The target was a transcription regulator from Haloferax.

Target sequence: MKSVGLRLTPDENHLHPMHEFVVEHEAFERTKLHHWNPTMTETNTIVFEVVGSDIEAYEEALTSIPTILSSEVAQMPGDSFFIVVKERLDAAGVQQTTAFTQDGLVVVPPVIFEGDGTILVTIVGTDEALQSAVDQTPEGIDIEIRRVREYTGPGDFAPASLSPRQREAVEAAVACGYYRESRDGSVAAVAEQLGCSTGTAAEHLRKAEMKVMSAVVDGQ

Starting minibinder sequence: SEKEKIEAQKKYVLDLIDKNKDKIAPEMIAVLKQMTEQMVSYKHLEGLAKDVKQLIRKAEKSGKPANNPGFLFILNLVYPFGLNFLAYELSQ

In silico complex, binder last:
Amino acid sequence: MKSVGLRLTPDENHLHPMHEFVVEHEAFERTKLHHWNPTMTETNTIVFEVVGSDIEAYEEALTSIPTILSSEVAQMPGDSFFIVVKERLDAAGVQQTTAFTQDGLVVVPPVIFEGDGTILVTIVGTDEALQSAVDQTPEGIDIEIRRVREYTGPGDFAPASLSPRQREAVEAAVACGYYRESRDGSVAAVAEQLGCSTGTAAEHLRKAEMKVMSAVVDGQ
Amino acid sequence: SEKEKIEAQKKYVLDLIDKNKDKIAPEMIAVLKQMTEQMVSYKHLEGLAKDVKQLIRKAEKSGKPANNPGFLFILNLVYPFGLNFLAYELSQ
């Protein structure tokens, strides 16, 4: 099983109007489709993030759509906001959602719609299914493979990809109170739990902290 | 009117699929017809017509019906589900 990062570049006939809105409207940088939860018969719940400054324009566009049952917005620091949309699906909408569930392929959120008109997506699948998807592209859509990795489980997409020893060190640190405001634990207590030197434990924690804090800044 | 142009283009795409139904796998036909019915932009219906013609050309070259689940998978990534109705409003 492999994890593949793709960049899609649709032509003008394949550029979705929501994506085109982001491309053409300077208040917006990108949107990210985080979650979707279609029911088979009635509704779809979508969570997406908008990176941009004109929240009112986006909300106004949403409220004009008759099939939107509800929406809720959370303003985020840095001109970003999350939108939870509940929409009614008809039979056609249900059929369209099945394309995301093709045999042997999984989309790993988020799907990123960039302001330059490109789409960034991570997919997981068998070698055969991934090759089939890349080889069977509509002519109006260019695909660039950005990266290929072996898939080793859901942890590959966690906010921080900690090694087993790094994870063990962080768990021990939390358990002993090292990360409490009062700082009840010590690196020595972590080292004792791990069966290693305090220098080795400190190194594991530093590397783990680097990965976690970098992931927080990158919005993973 | 613009609505009449869109409806005529929908009919064109549906007729194109029907005339070539032996060249495209039945499960792909079902999805392509659903996408056609949902399209609210003439520009995207033109794109869908090109996509259908591509599948027909593939079938003629291979000598067997096009059955390309990856094709529909990629197409759906550029047309995210659930946002088609918002796209309609913005395209007006």
């Amino acid at each position: 099983m492999k994890s593949v990062g793709l960049r899609l570049t649709p032509d003008e006939n394949h550029l979705h109007p929501m994506h085109e809105f982001v491309v053409e409207h300077e208040a917006f940088e990108r949107t990210k489709l985080h979650h979707w939860n279609p029911t088979m018969t009635e509704t779809n719940t979508i969570v997406f993030e908008v990176v941009g400054s004109d929240i009112e324009a986006y909300e106004e566009a949403l409220t004009s759509i008759p099939t939107i049952l509800s929406s809720e917005v959370a303003q985020m620091p840095g001109d970003s906001f999350f939108i939870v949309v509940k929409e009614r699906l008809d039979a056609a909408g249900v059929q369209q959602t099945t394309a995301f569930t093709q045999d042997g392929l999984v989309v790993v959120p988020p799907v990123i719609f960039e302001g330059d008109g490109t789409i960034l997506v991570t997919i997981v699948g068998t070698d055969e299914a991934l090759q089939s998807a890349v080889d069977q592209t509509p002519e109006g859509i260019d695909i660039e493979i950005r990266r290929v990795r072996e898939y080793t489980g859901p942890g590959d997409f966690a906010p921080a990809s900690l090694s087993p020893r790094q994870r063990e060190a962080v768990e021990a640190a939390v358990a002993c109170g090292y990360y409490r405001e009062s700082r009840d634990g010590s690196v020595a207590a972590v080292a004792e739990q791990l069966g290693c030197s305090t220098g080795t434990a400190a190194e594991h924690l530093r590397k783990a902290e680097m990965k976690v804090m970098s992931a927080v800044v990158d919005g993973q | 009117s613009e609505k009449e142009k869109i409806e005529a283009q929908k009919k064109y795409v549906l007729d194109l699929i029907d005339k070539n139904k032996d060249k495209i796998a039945p499960e792909m036909i079902a999805v392509l017809k659903q996408m056609t019915e949902q399209m609210v932009s003439y520009k995207h219906l033109e794109g869908l017509a090109k996509d259908v013609k591509q599948l027909i050309r593939k079938a003629e070259k291979s000598g067997k019906p096009a059955n390309n689940p990856g094709f529909l998978f990629i197409l759906n990534l550029v047309y995210p589900f659930g946002l088609n109705f918002l796209a309609y409003e913005l395209s007006q």

All structures and outcomes here were computed rather than measured, with each effect judged by comparing the predicted interfaces of two designs.

## Round 1: G70L/F81P

With G70L/F81P, predicted binding was stronger than for the starting design, and this variant became the baseline for further replacements. In binder helix 4, G70 had only grazed the target, whereas leucine rested against target A133. In the following loop, F81 had lain against target N44, T97 and F100; proline gave up those contacts and made a backbone hydrogen bond to target H16. The binder also shifted on the target. Proline may have helped by restricting the loop's shape, but the pairing left its share uncertain.

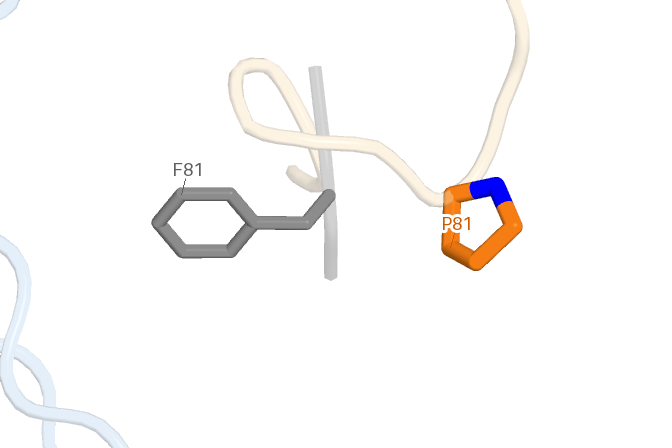
F81P with the old binder overlaid on the new pose, the old side chain gray and the new one orange; target residues are blue in close-ups, but none is near enough to appear here. Dashes in these pictures mark polar contacts in a single prediction; only those that persist from model to model count as bonds in the text.

## Round 2: F73R/P80L

F73R/P80L was predicted to bind far more weakly than the baseline and was dropped. F73, in binder helix 4, had sat among the hydrophobic target residues W36, F100, V107 and V111. Arginine instead formed a salt bridge with target D103 and hydrogen bonds to the backbone of F100 and L105. As the pose moved, loop position 80 left target H16 and P17 for L33, F100 and F113. The new polar bonds may not have repaid the loss of aromatic packing, and removing proline may also have loosened the loop.

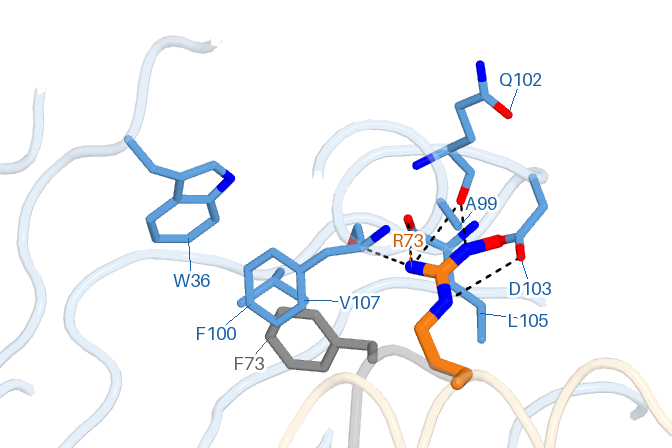
F73R, shown with target residues including W36, F100, D103, L105 and V107.

## Round 3: D51H/P80K

D51H/P80K gave a much poorer predicted binder, so the baseline stood. D51, in binder helix 3, had hydrogen-bonded to target H14, and P80 had rested on target H16 and P17. The variant could not be placed reliably on the target, leaving its contacts unknown. Losing either the acidic partner for H14 or the rigid loop proline could have been responsible.

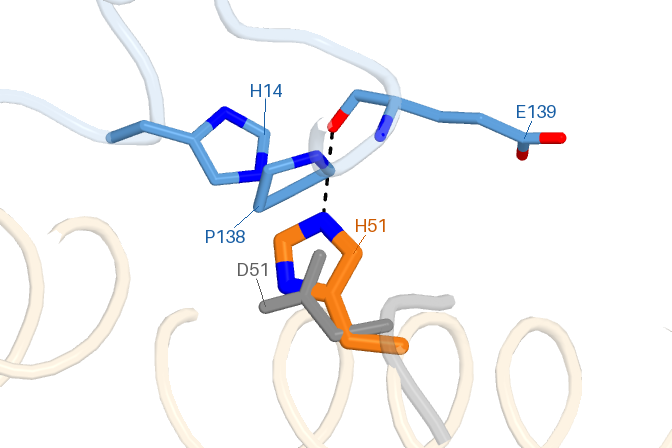
D51H, shown with target H14, P138 and E139.

## Round 4: V78L

The single replacement V78L was predicted to weaken binding greatly and was not kept. At the end of binder helix 4, valine had touched target H14 and I141 and shared a backbone hydrogen bond with H16. Leucine retained all of this and also reached target P10, but binder L83 lost target F100 and binder N84 lost target F48. The local contacts did not explain so large a penalty, although the longer side chain may have displaced the segment that followed it.

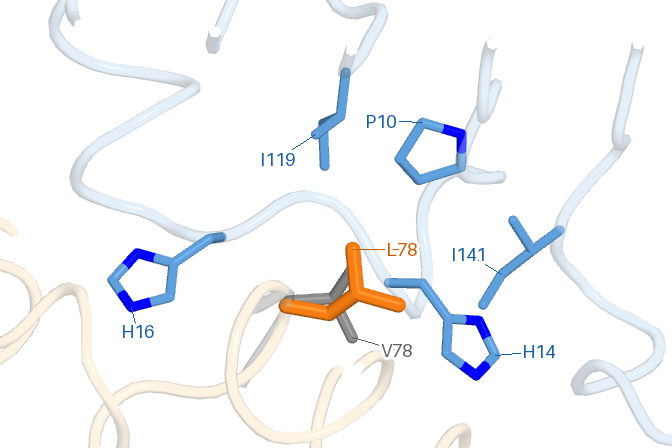
V78L, shown with target P10, H14, H16, I119 and I141.

## Round 5: L72K/Y88F

Predicted binding was weaker with L72K/Y88F, and the baseline was retained. Both positions actually gained contacts. In binder helix 4, lysine lay against target F100 where leucine had only brushed A99. In helix 5, Y88 had lacked a stable partner, while phenylalanine met target P17, M18 and I65. However, the pose changed, separating binder L75 from target P138 and breaking the backbone hydrogen bond between binder V78 and target H16. The added packing may have come at the expense of a better overall fit.

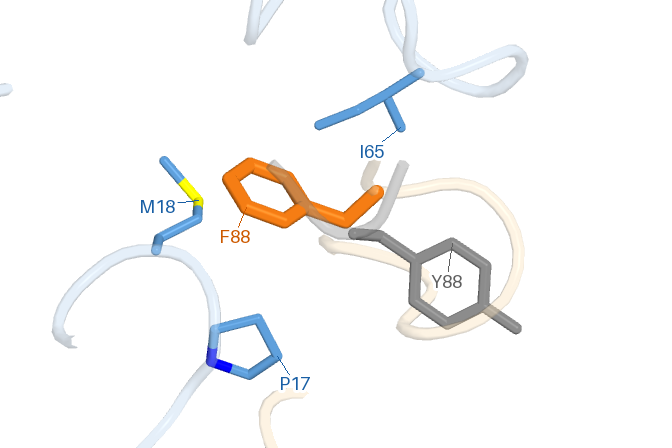
Y88F, shown with target P17, M18 and I65.

## Round 6: R57L/F85R

R57L/F85R was expected to hurt binding and was set aside. R57, in binder helix 3, had formed a salt bridge with target E139, and leucine found no lasting contact in its place. F85, in helix 5, had nestled among target I46, F48, I65, I68 and V85; in the altered pose, arginine kept only I65. Either the missing salt bridge or a charge beside this hydrophobic patch could account for the result.

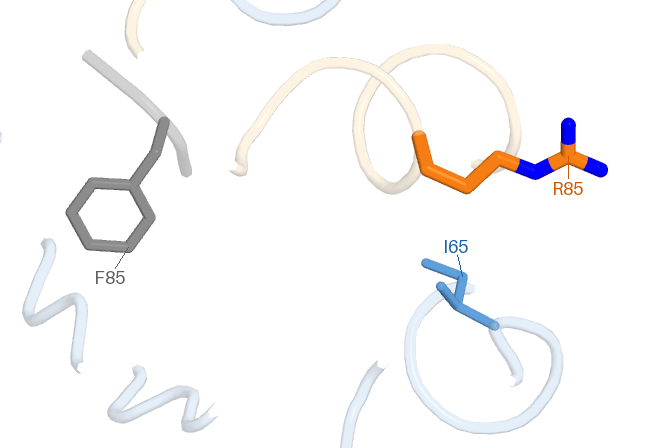
F85R beside target I65, with the old binder overlaid on the new pose.

## Round 7: V78T/N84G

The V78T/N84G variant was a poorer predicted binder than the baseline and was discarded. Threonine touched target P10, I119 and I141 but lacked valine's contact with H14 and its backbone bond to H16. N84, in binder helix 5, had contacted target H16, M18, F48 and F113, whereas glycine offered only a backbone hydrogen bond to target E87. A hydroxyl among nonpolar side chains and a flexible glycine in a helix were both plausible costs.

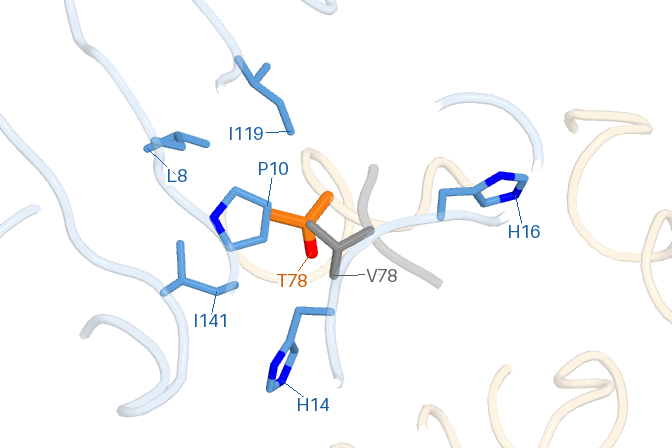
V78T, shown with target L8, P10, H14, H16, I119 and I141.

## Round 8: I74K/P81H

I74K/P81H made predicted binding much weaker, and neither replacement was carried forward. I74, in binder helix 4, had fitted against target L8, T137 and P138. Lysine lost L8, though it hydrogen-bonded to target T137 and the backbone of A133. In the loop, histidine lost the proline's backbone bond to target H16 and made no consistent contact, and the binder moved. Placing a charge in a largely nonpolar site was probably costly, but the loop change may have contributed too.

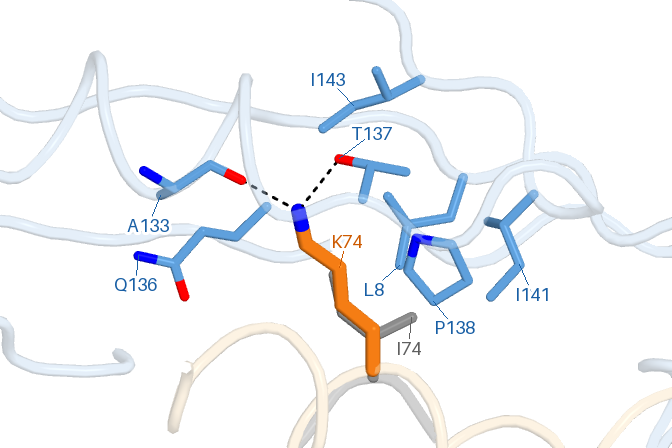
I74K, shown with target residues including L8, A133, T137 and P138.

## Round 9: H44N

H44N left predicted binding essentially unchanged, so the baseline kept its histidine. In binder helix 3, H44 had hydrogen-bonded to the backbone of target L15 and leaned on P17. Asparagine kept the L15 bond and added one to the backbone of target N13, but no longer touched P17. Exchanging ring packing for a hydrogen bond appeared to be a roughly even trade.

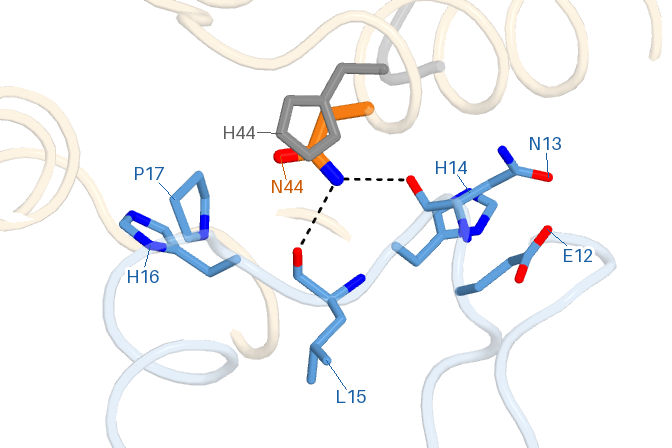
H44N, shown with the target stretch from E12 to P17.

## Round 10: L77M/L83A

L77M/L83A was predicted to bind more weakly and was not adopted. In binder helix 4, methionine met the same target residues as L77, namely V111 and F113. Loop residue L83 had reached target L33, W36 and F100, while alanine merely skimmed I46. Binder F73 also lost target W36, and binder L86 lost target M18. The contacts pointed to reduced hydrophobic bulk at position 83 as the likelier cause, although neither replacement was tried alone.

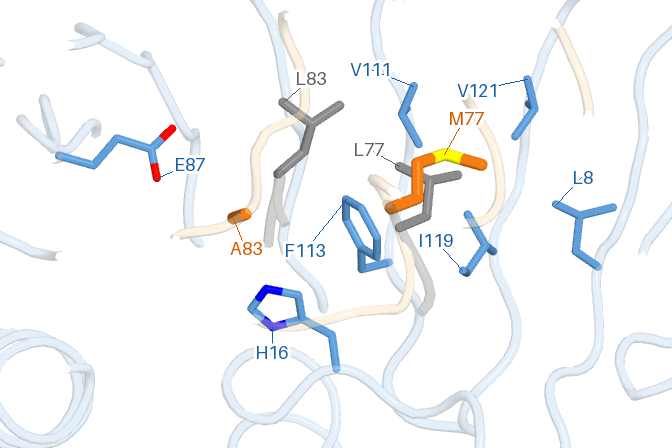
L77M/L83A, shown with target residues including L8, E87, V111 and F113.

## Round 11: N76M

N76M made little difference to predicted binding, and the baseline stayed. N76, in binder helix 4, had lain against target F100, whereas methionine made only glancing contact with target H16 and Q96. Binder L83 also lost target W36 and F100. These losses carried no clear penalty, suggesting that the interface did not depend closely on asparagine here.

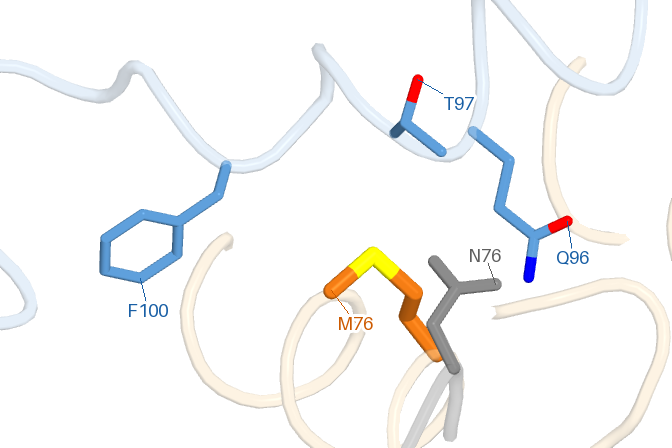
N76M, shown with target Q96, T97 and F100.

## Round 12: H44N/F85Q

H44N/F85Q was predicted to bind more tightly and became the new baseline. Binder N44 again hydrogen-bonded to the backbone of target N13 and L15. Glutamine at 85 kept only target I65 from the phenylalanine's hydrophobic cluster, and the binder settled into a different pose, with its S41 against target P17.

Because H44N alone had been neutral, the gain probably came from F85Q or from the combination. Reduced packing did not itself explain it, but removing the ring may have allowed better seating. Arginine had likewise kept only I65 in round 6, so that penalty more likely reflected its charge or R57L than the missing ring.

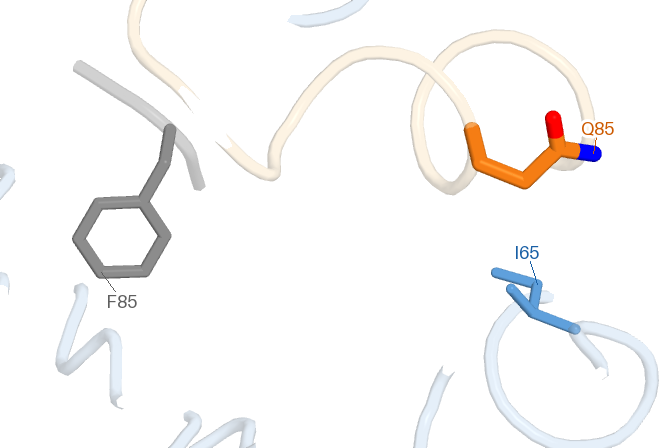
F85Q beside target I65, with the old binder overlaid on the new pose.

## Round 13: N44S/Y79H

Predicted binding with N44S/Y79H was about level with the new baseline, and the pair was not kept. The shorter serine lost asparagine's hydrogen bonds to target N13 and L15. In the binder loop, Y79 had bonded to the backbone of target N13 and touched H14, while histidine lay against H16 instead. Meanwhile Q34, in binder helix 2, gained hydrogen bonds to target Q95 and the backbone of Q96, which may have offset the losses.

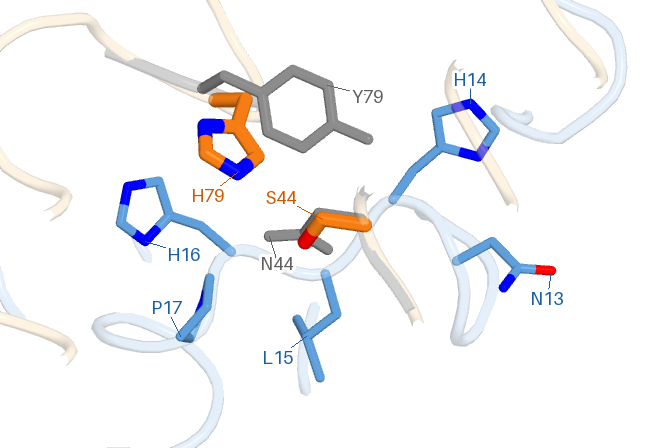
N44S/Y79H, shown with the target stretch from N13 to P17.

## Round 14: L70G

L70G, a return to the starting residue, was predicted to strengthen binding and was taken into the baseline. Leucine had pressed against target L105, S132 and A133, whereas glycine hardly reached Q102, S132 and A133. Across the interface, binder Q34 gained contacts with target Q95 and Q96, and binder Q38 met target G93. Removing bulk from helix 4 may have let helix 2 sit closer. The result also suggested that F81P had driven the gain in round 1, although the surrounding sequence had since changed.

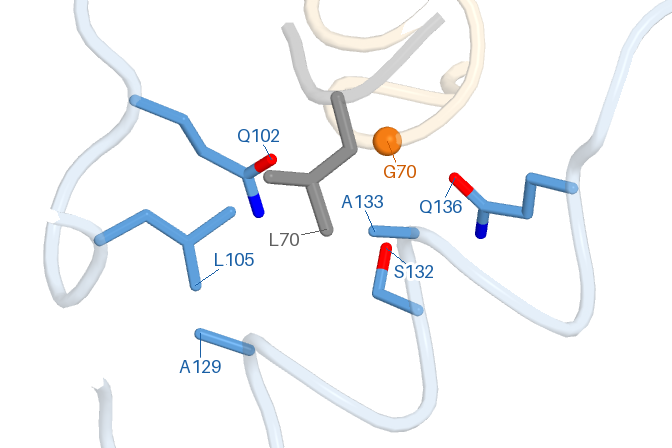
L70G, shown with target residues including Q102, L105, S132 and A133.

## Round 15: L90D

L90D was expected to hurt binding severely and was rejected. L90, in binder helix 5, had covered target F21, Y58 and A61, and aspartate held no stable contact with any target residue. Binder Q85 also lost target I65, and binder L83 lost target V85. A short, charged side chain was probably unable to replace leucine on this aromatic and aliphatic surface, loosening the neighbouring contacts as well.

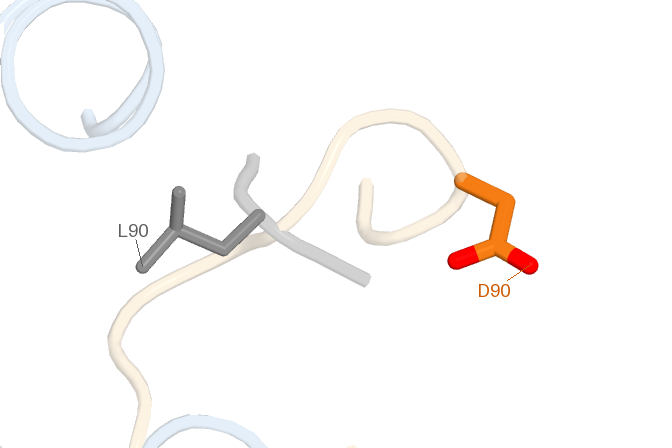
L90D with the old binder overlaid on the new pose; no target residue is near enough to appear.

## Round 16: K58H

K58H had no appreciable effect on predicted binding, and the baseline kept lysine. At this position in binder helix 3, both side chains only brushed target Q136. The site appeared too peripheral for the exchange to matter.

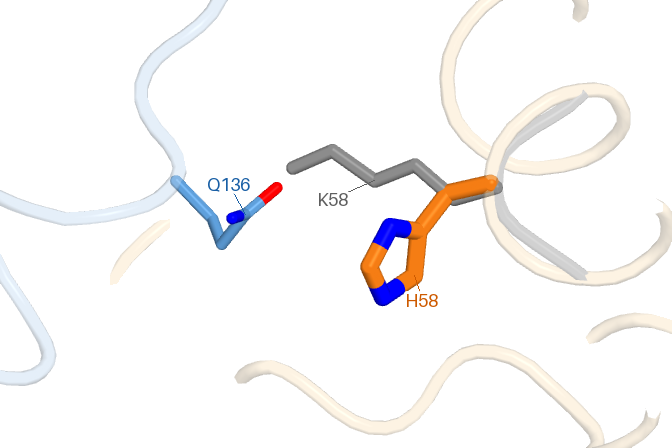
K58H, shown with target Q136.

## The final design and what the predictions favored

The best design overall was the baseline from round 14, which differed from the start by H44N/F81P/F85Q. It was predicted to bind far more tightly than the starting design, and its interface was modelled with confidence.

Final sequence: SEKEKIEAQKKYVLDLIDKNKDKIAPEMIAVLKQMTEQMVSYKNLEGLAKDVKQLIRKAEKSGKPANNPGFLFILNLVYPPGLNQLAYELSQ

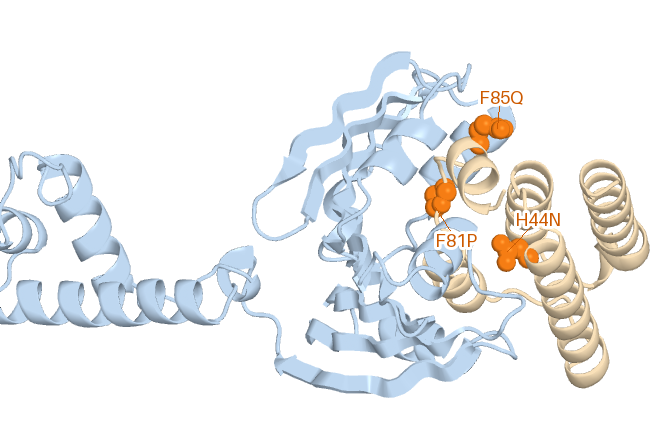
The whole final complex, with the target pale blue, the binder pale orange and the side chains of H44N/F81P/F85Q as orange spheres.

The predictions favored a hydrophobic core built on binder helix 4. In the final model, F73 lay against target L105, V107 and I123, I74 against P138, I141 and I143, L77 against L8, F100 and V121, and V78 against H14, I119 and I141. Prolines at binder positions 80 and 81 suited the following loop, and leucines at 83, 86 and 90 covered the nonpolar target surface around M18, F21, F48 and A61.

Polar contacts bordered this core, with binder D51 bonding to target H14 and binder R57 pairing with target E139, though neither was replaced alone. Glycine was preferred to leucine at binder position 70, and glutamine to phenylalanine at 85 alongside N44. Positions 44, 58, 76 and 79 tolerated the replacements tried.

The clearest things to avoid were leucine at binder position 78 and aspartate at 90. Paired replacements also argued, less directly, against a positive charge at 73 or 74, removing either loop proline, and shrinking L83 or N84. Overall, the predictions favored nonpolar side chains of closely matched size in the core, and extra contacts alone were a poor guide to a better design.